Fitting a Minibinder to RsfS

A tryptophan set in a beta strand, with other aromatic and aliphatic side chains nearby, marks the site considered here. It belongs to the target, the bacterial ribosomal silencing factor RsfS.

Target sequence: MTQPKKKTALSGGIGSVSEKKPMDSKSKAFLCAEEADKLKAADVVLLEVSKYSSFADYFVICSGKSGRQVQGIADSIERSLKEAGIRPLGVEGLREGQWVLMDYGDVIVHVFYEPVRFFYDLESLWSEAETVRWNERSDRADAVKAEEFL

Starting binder, 68 residues: VEELKRKVEWLKEVVEDNKELLADLKAIGEQPDRTPTLFTTIMIMATEHLIERVKRKIARLEAEIAAQ

That tryptophan is W99. The binder's second helix runs from target F55 and L101, across W99, to a helical stretch bearing F118, F119 and Y120, followed by the acidic D121. Every replacement is made in the binder; F55 and all residues numbered above 68 are the target's. Each variant is compared with the baseline, the best design so far. All structures and verdicts on binding are computed predictions, untested by experiment.

Problem. In the second helix, L50 rests against target F119 and Y120. R53 hydrogen-bonds to the backbone of F118, F119 and Y120, forms a salt bridge with D121 and touches L150, while binder K55 has no steady partner. What follows from L50K, R53K and K55E together?

Solution. The variant is far inferior by the score and has no reliably predicted position on the target. Lost hydrophobic packing and lost hydrogen bonds are both plausible causes, but the combination cannot separate them.

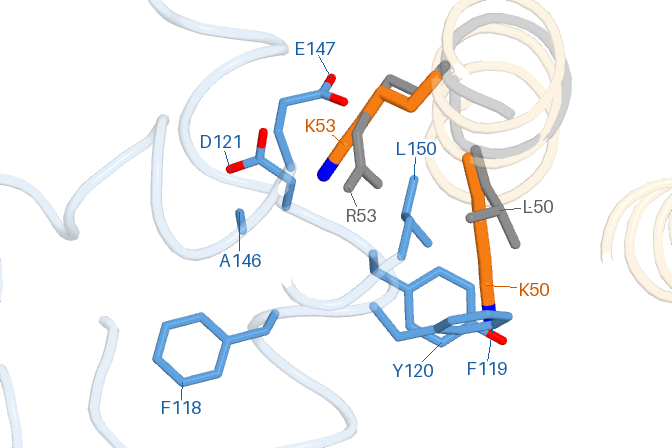
R53K and L50K are laid onto the earlier pose near target F118, F119, Y120 and D121, with old side chains gray, new ones orange and target residues blue. The close-ups each come from a single predicted structure, whose polar contacts are dashed; the text goes by what most predictions agree on, which may be fewer bonds.

Problem. The small binder residue A46 sits against target W99 and Y120. What happens with A46L, L50W and R53A, which also change the leucine beside F119 and the arginine paired with D121?

Solution. By the score, this is far inferior, and its placement is uncertain. The larger side chains may crowd the target's rings, and alanine cannot supply arginine's polar contacts, though no single replacement can be blamed.

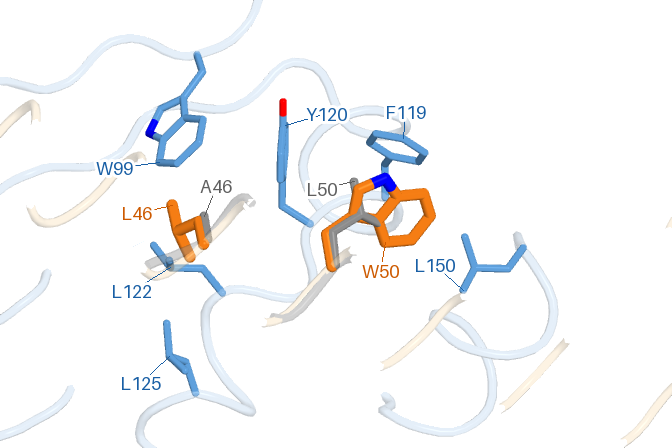
L50W and A46L are laid onto the earlier pose beside target W99, F119 and Y120.

Problem. How does L50K fare alone, taking the place of the leucine that lies on target F119 and Y120?

Solution. It is far inferior by the score, with no dependable pose. Those aromatic rings probably favor leucine's branched hydrocarbon over a flexible chain whose charged tip needs water.

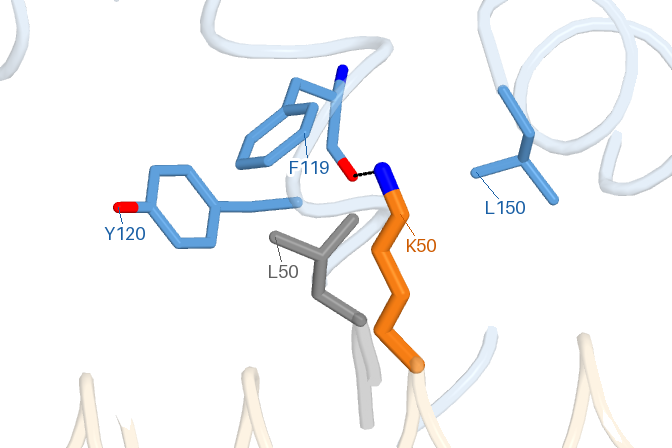
L50K is shown with target F119, Y120 and L150.

Problem. Early in the second helix, F39 lies against E92 and L101 on the target's strands. What does F39L do?

Solution. The result is inferior by the score. Leucine keeps both neighbors, reaches W99 and hydrogen-bonds to E92 through its backbone. Binder T37 also engages E92, but A46 loses W99 and V14 loses F119. A broad, flat ring may seat the helix better on the strands.

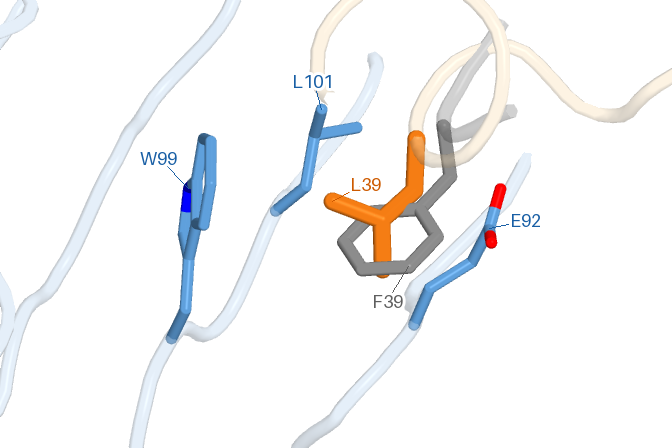
F39L appears against target E92, W99 and L101.

Problem. Methionine is long like arginine, but uncharged. What comes of R53M, where the arginine meets target D121 and the backbone from F118 to Y120?

Solution. This variant proves far inferior by the score and cannot be placed with confidence. Length alone seems insufficient, since methionine offers neither a salt bridge nor side-chain hydrogen-bond donors.

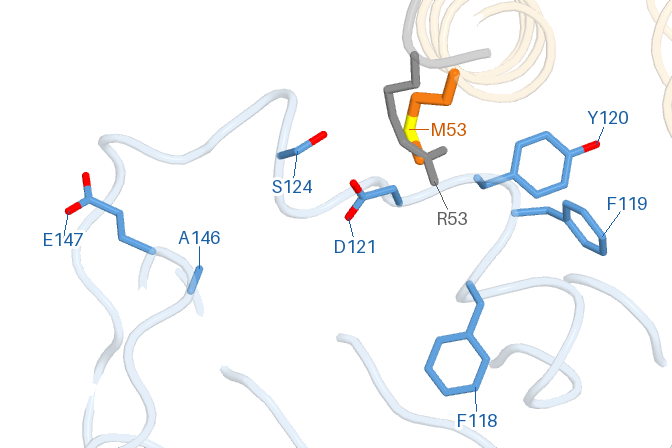
R53M is drawn near target F118, F119, Y120 and D121.

Problem. And what of R53K, which puts a different positive group in place of the one contacting D121 and that target backbone?

Solution. It too is far inferior by the score. Lysine retains the D121 salt bridge but makes none of the backbone hydrogen bonds. The likely lesson is geometric: arginine's flat guanidinium group spreads its donors widely enough to reach several carbonyls, which a single amine struggles to match.

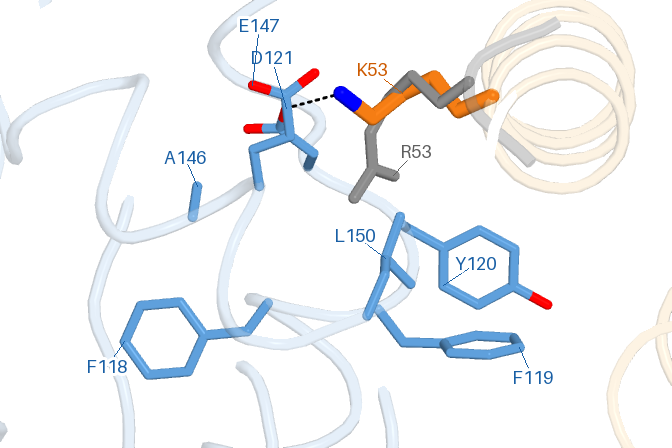
R53K is seen with target F118, F119, Y120 and D121.

Problem. Along the second helix, M43 touches target W99, A46 touches W99 and Y120, and V54 touches L150. What results from enlarging them through M43Y, A46W and V54M?

Solution. The enlarged variant is far inferior by the score, and no trustworthy pose emerges. Tryptophan in an alanine's space could push the helix off the target, but the other replacements may contribute.

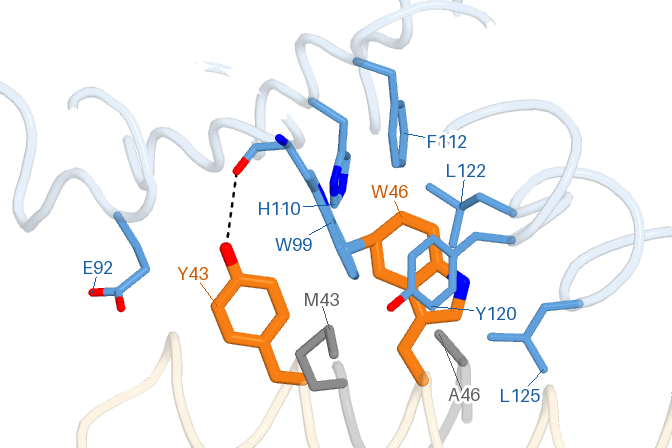
A46W and M43Y appear among target W99, H110, F112 and Y120.

Problem. L11, in the first helix, has no steady target contact, whereas R53 and R60 form salt bridges with target D121 and E147, respectively. How do L11F, R53L and R60Y fare?

Solution. Together they are far inferior by the score, leaving the docking unresolved. Losing R53 could be enough, judging from its single replacements, so little can be inferred about positions 11 and 60.

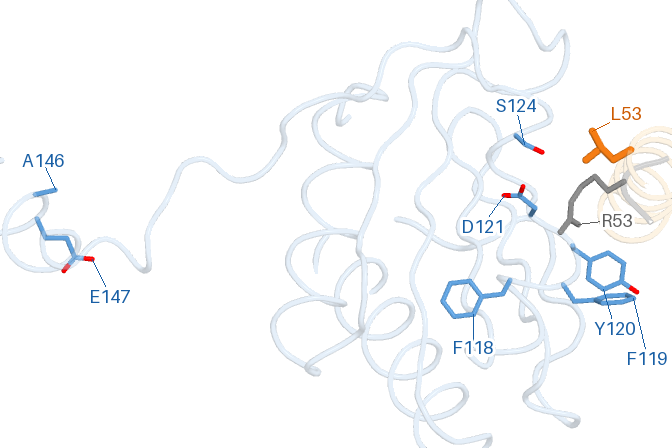
R53L is shown beside target F118, F119, Y120 and D121.

Problem. From the first helix, K7 hydrogen-bonds to the backbone of target L150. What if K7L joins L50K and R53K, at the positions facing F119 and Y120?

Solution. Again the variant is far inferior by the score, without a credible pose. Each lysine replacement is already costly alone, which obscures any effect of K7L.

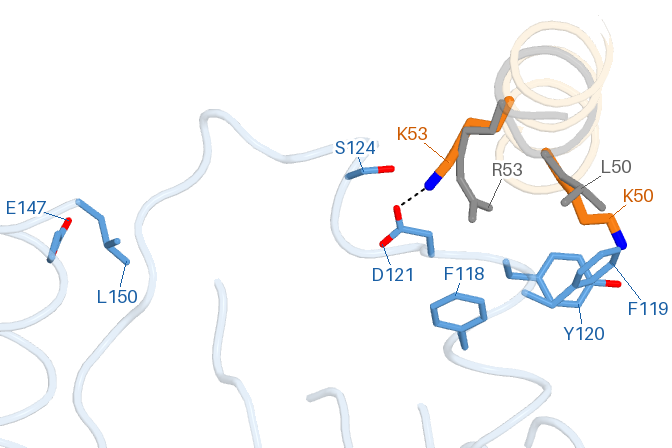
R53K and L50K are drawn with target F119, Y120, D121 and L150.

Problem. What does K7L do by itself, exchanging the lysine bonded to target L150 for a hydrophobic residue?

Solution. It is inferior by the score. Leucine finds no steady partner, although binder K57 now touches L150. Because L150 ends the target chain, a positive hydrogen-bond donor may suit this spot better.

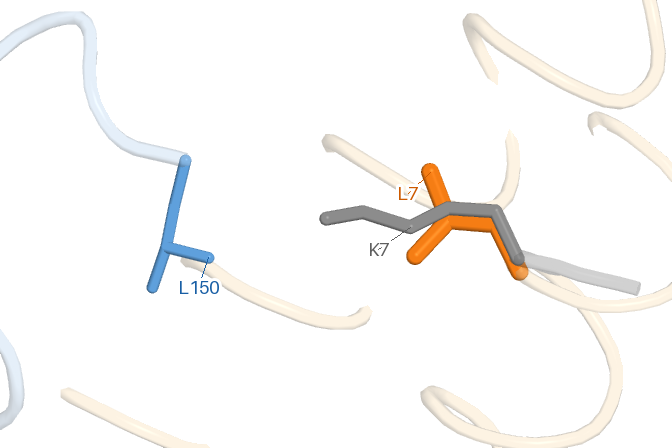
K7L is shown near target L150.

Problem. P36 lies near the beginning of the second helix and makes no steady contact with the target. What is the effect of P36A?

Solution. The variant is far superior by the score and becomes the baseline. Alanine only grazes target E92, but neighboring T35 now nestles against G90 and hydrogen-bonds to its backbone. Removing proline's rigid ring plausibly lets this end of the helix settle onto the strand. Binder D33 also comes close to the similarly charged E92. Binder H49 loses its bond to the D121 backbone, as it does in several inferior variants, so that bond is a poor guide to outcome.

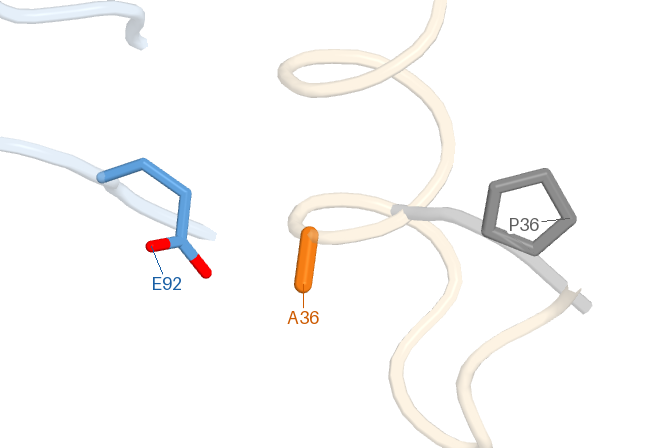
P36A appears beside target E92, with the old binder laid onto the new pose.

Problem. With A36 in place, F39 contacts target W99 as well as E92 and L101. How does F39L compare with this baseline?

Solution. By the score it is inferior. Leucine holds E92 and L101 but misses W99, while T35 gains contact with E92. Phenylalanine probably spans this patch more fully.

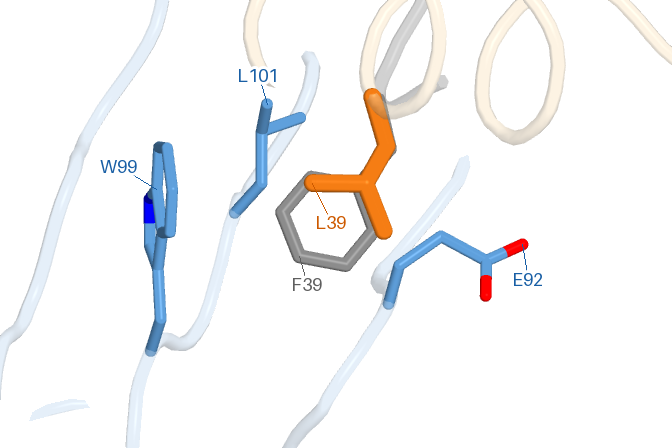
F39L is drawn with target E92, W99 and L101.

Problem. Binder T35 fits against target G90 and D103, hydrogen-bonding to D103 and to the backbone of G90. What happens with another polar residue, in T35N?

Solution. The replacement is far inferior by the score. Asparagine merely brushes L89, G90 and D103, both hydrogen bonds vanish, and F39 loses W99. New backbone bonds from H49 and R53 do not compensate. Threonine's hydroxyl, able to donate and accept on a short side chain, seems to fit where a longer amide does not.

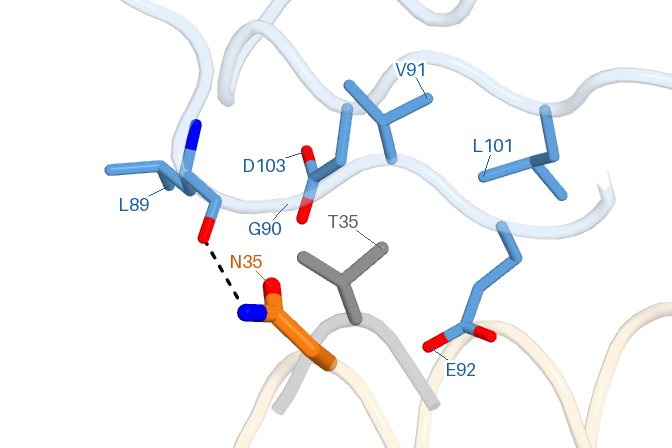
T35N is seen among target L89, G90, E92 and D103.

Problem. D33, in a binder loop, sits near the negative charge of target E92. In the second helix, T37 has no steady partner and M43 leans on W99. What do D33N, T37Q and M43K produce?

Solution. This variant is superior by the score, and all three replacements join P36A in the baseline. N33 lightly touches E92, Q37 remains unengaged, and K43 keeps the W99 contact. T35 adds packing against E92, and H49 bonds to the backbone of target L125. Relief of charge repulsion is a reasonable explanation, as is a positive charge near the tryptophan ring, but neither is isolated.

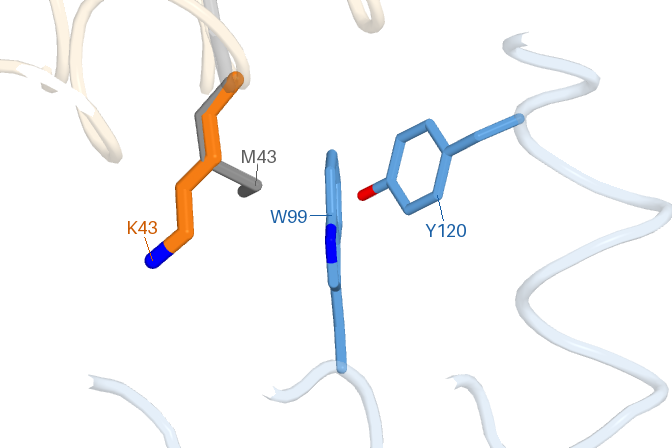
M43K is shown with target W99 and Y120.

Problem. In this baseline, L50 still lies on target F119 and Y120. What does L50K do here?

Solution. It is inferior by the score, a milder setback than in the starting design. Lysine touches F119 and bonds to its backbone but gives up Y120, and binder K7, V14 and A46 lose contacts as others form. Leucine again seems better suited to the rings, while the improved interface elsewhere may preserve a pose.

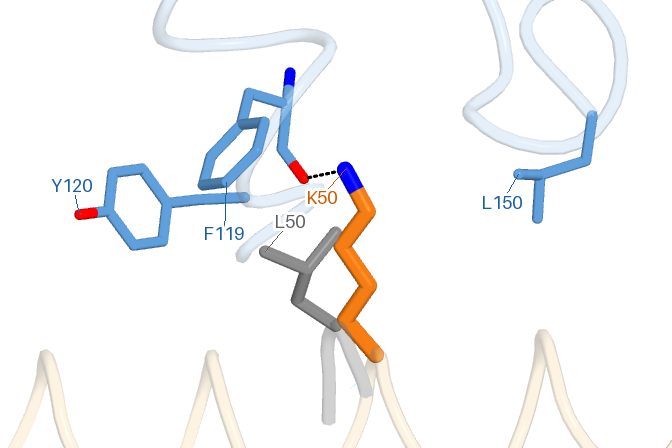
L50K appears next to target F119, Y120 and L150.

Problem. F39 still spans target E92, W99 and L101, now with K43 a helical turn away. How does F39L fare in this setting?

Solution. The leucine variant is inferior by the score. Both position 39 and A46 lose W99, despite added packing by T35 and L38. Leucine trails in every background, even the one where it reaches W99, suggesting that the ring's size and shape matter beyond any single contact.

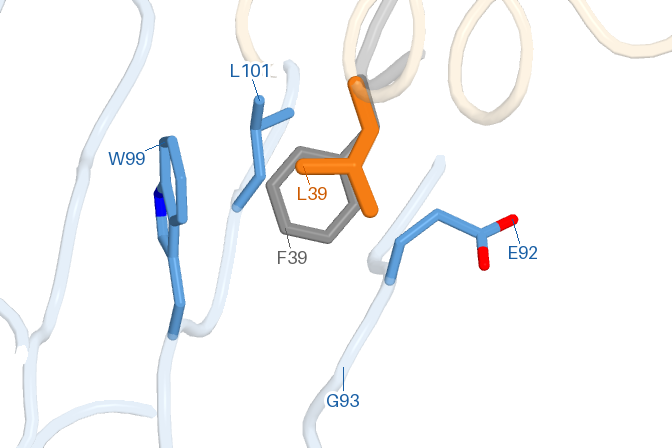
F39L is shown against target E92, G93, W99 and L101.

Problem. Binder K43 lies against target W99. What changes with K43R?

Solution. The two are about level by the score, so the baseline keeps lysine. Arginine also rests on W99, and either long, positive side chain apparently serves.

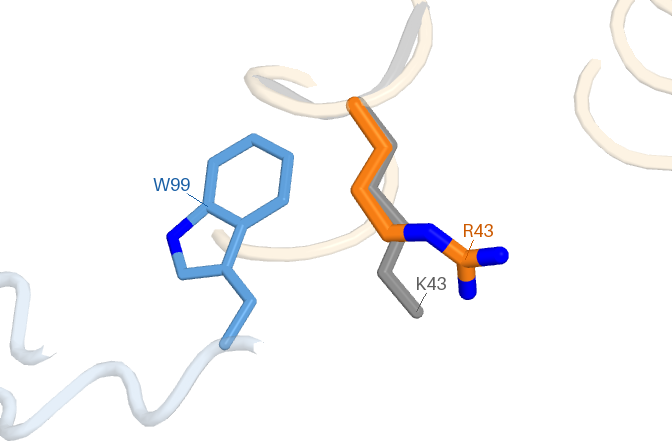
K43R is drawn beside target W99.

The best design overall carries D33N, P36A, T37Q and M43K. It is far superior to the start by the score, and its interface is confidently predicted.

Final sequence: VEELKRKVEWLKEVVEDNKELLADLKAIGEQPNRTAQLFTTIKIMATEHLIERVKRKIARLEAEIAAQ

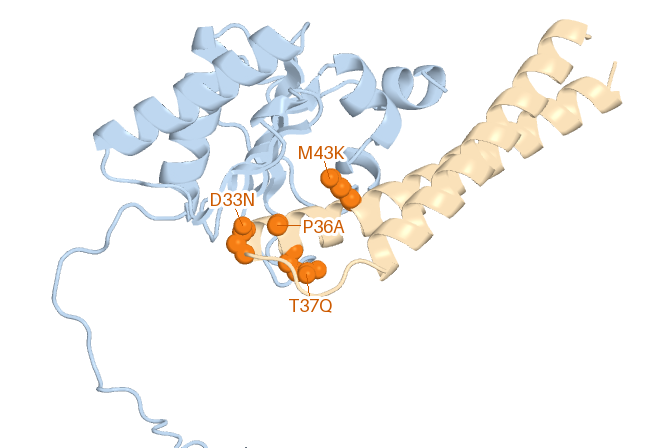
The whole final complex shows the target in pale blue and the binder in pale orange, with side chains that differ from the start as orange spheres.

What does RsfS want from a binder? The predictions favor a helix with a hydrophobic face between two precise polar anchors. One is arginine at 53, which pairs with target D121 and bonds to the backbone from F118 to Y120. The other is threonine at 35, bonding to G90 and D103, with alanine preferred to proline beside it at 36. Between them, the favored residues are phenylalanine at 39 over W99 and L101, and leucine at 50 against F119 and Y120. Binder L38, I42, M45 and H49 complete the modelled face, though no variant tests them.

Lysine is preferred to leucine at 7, and lysine and arginine do about equally well at 43. A small residue at 46 and a neutral one at 33 look advisable, on the weaker evidence of combined replacements. The predictions discourage lysine at 50 and, more tentatively, added bulk against W99. They also warn against trusting chemical resemblance: R53K keeps the charge, T35N the polarity and F39L the hydrophobicity, yet each gives a poorer predicted interface.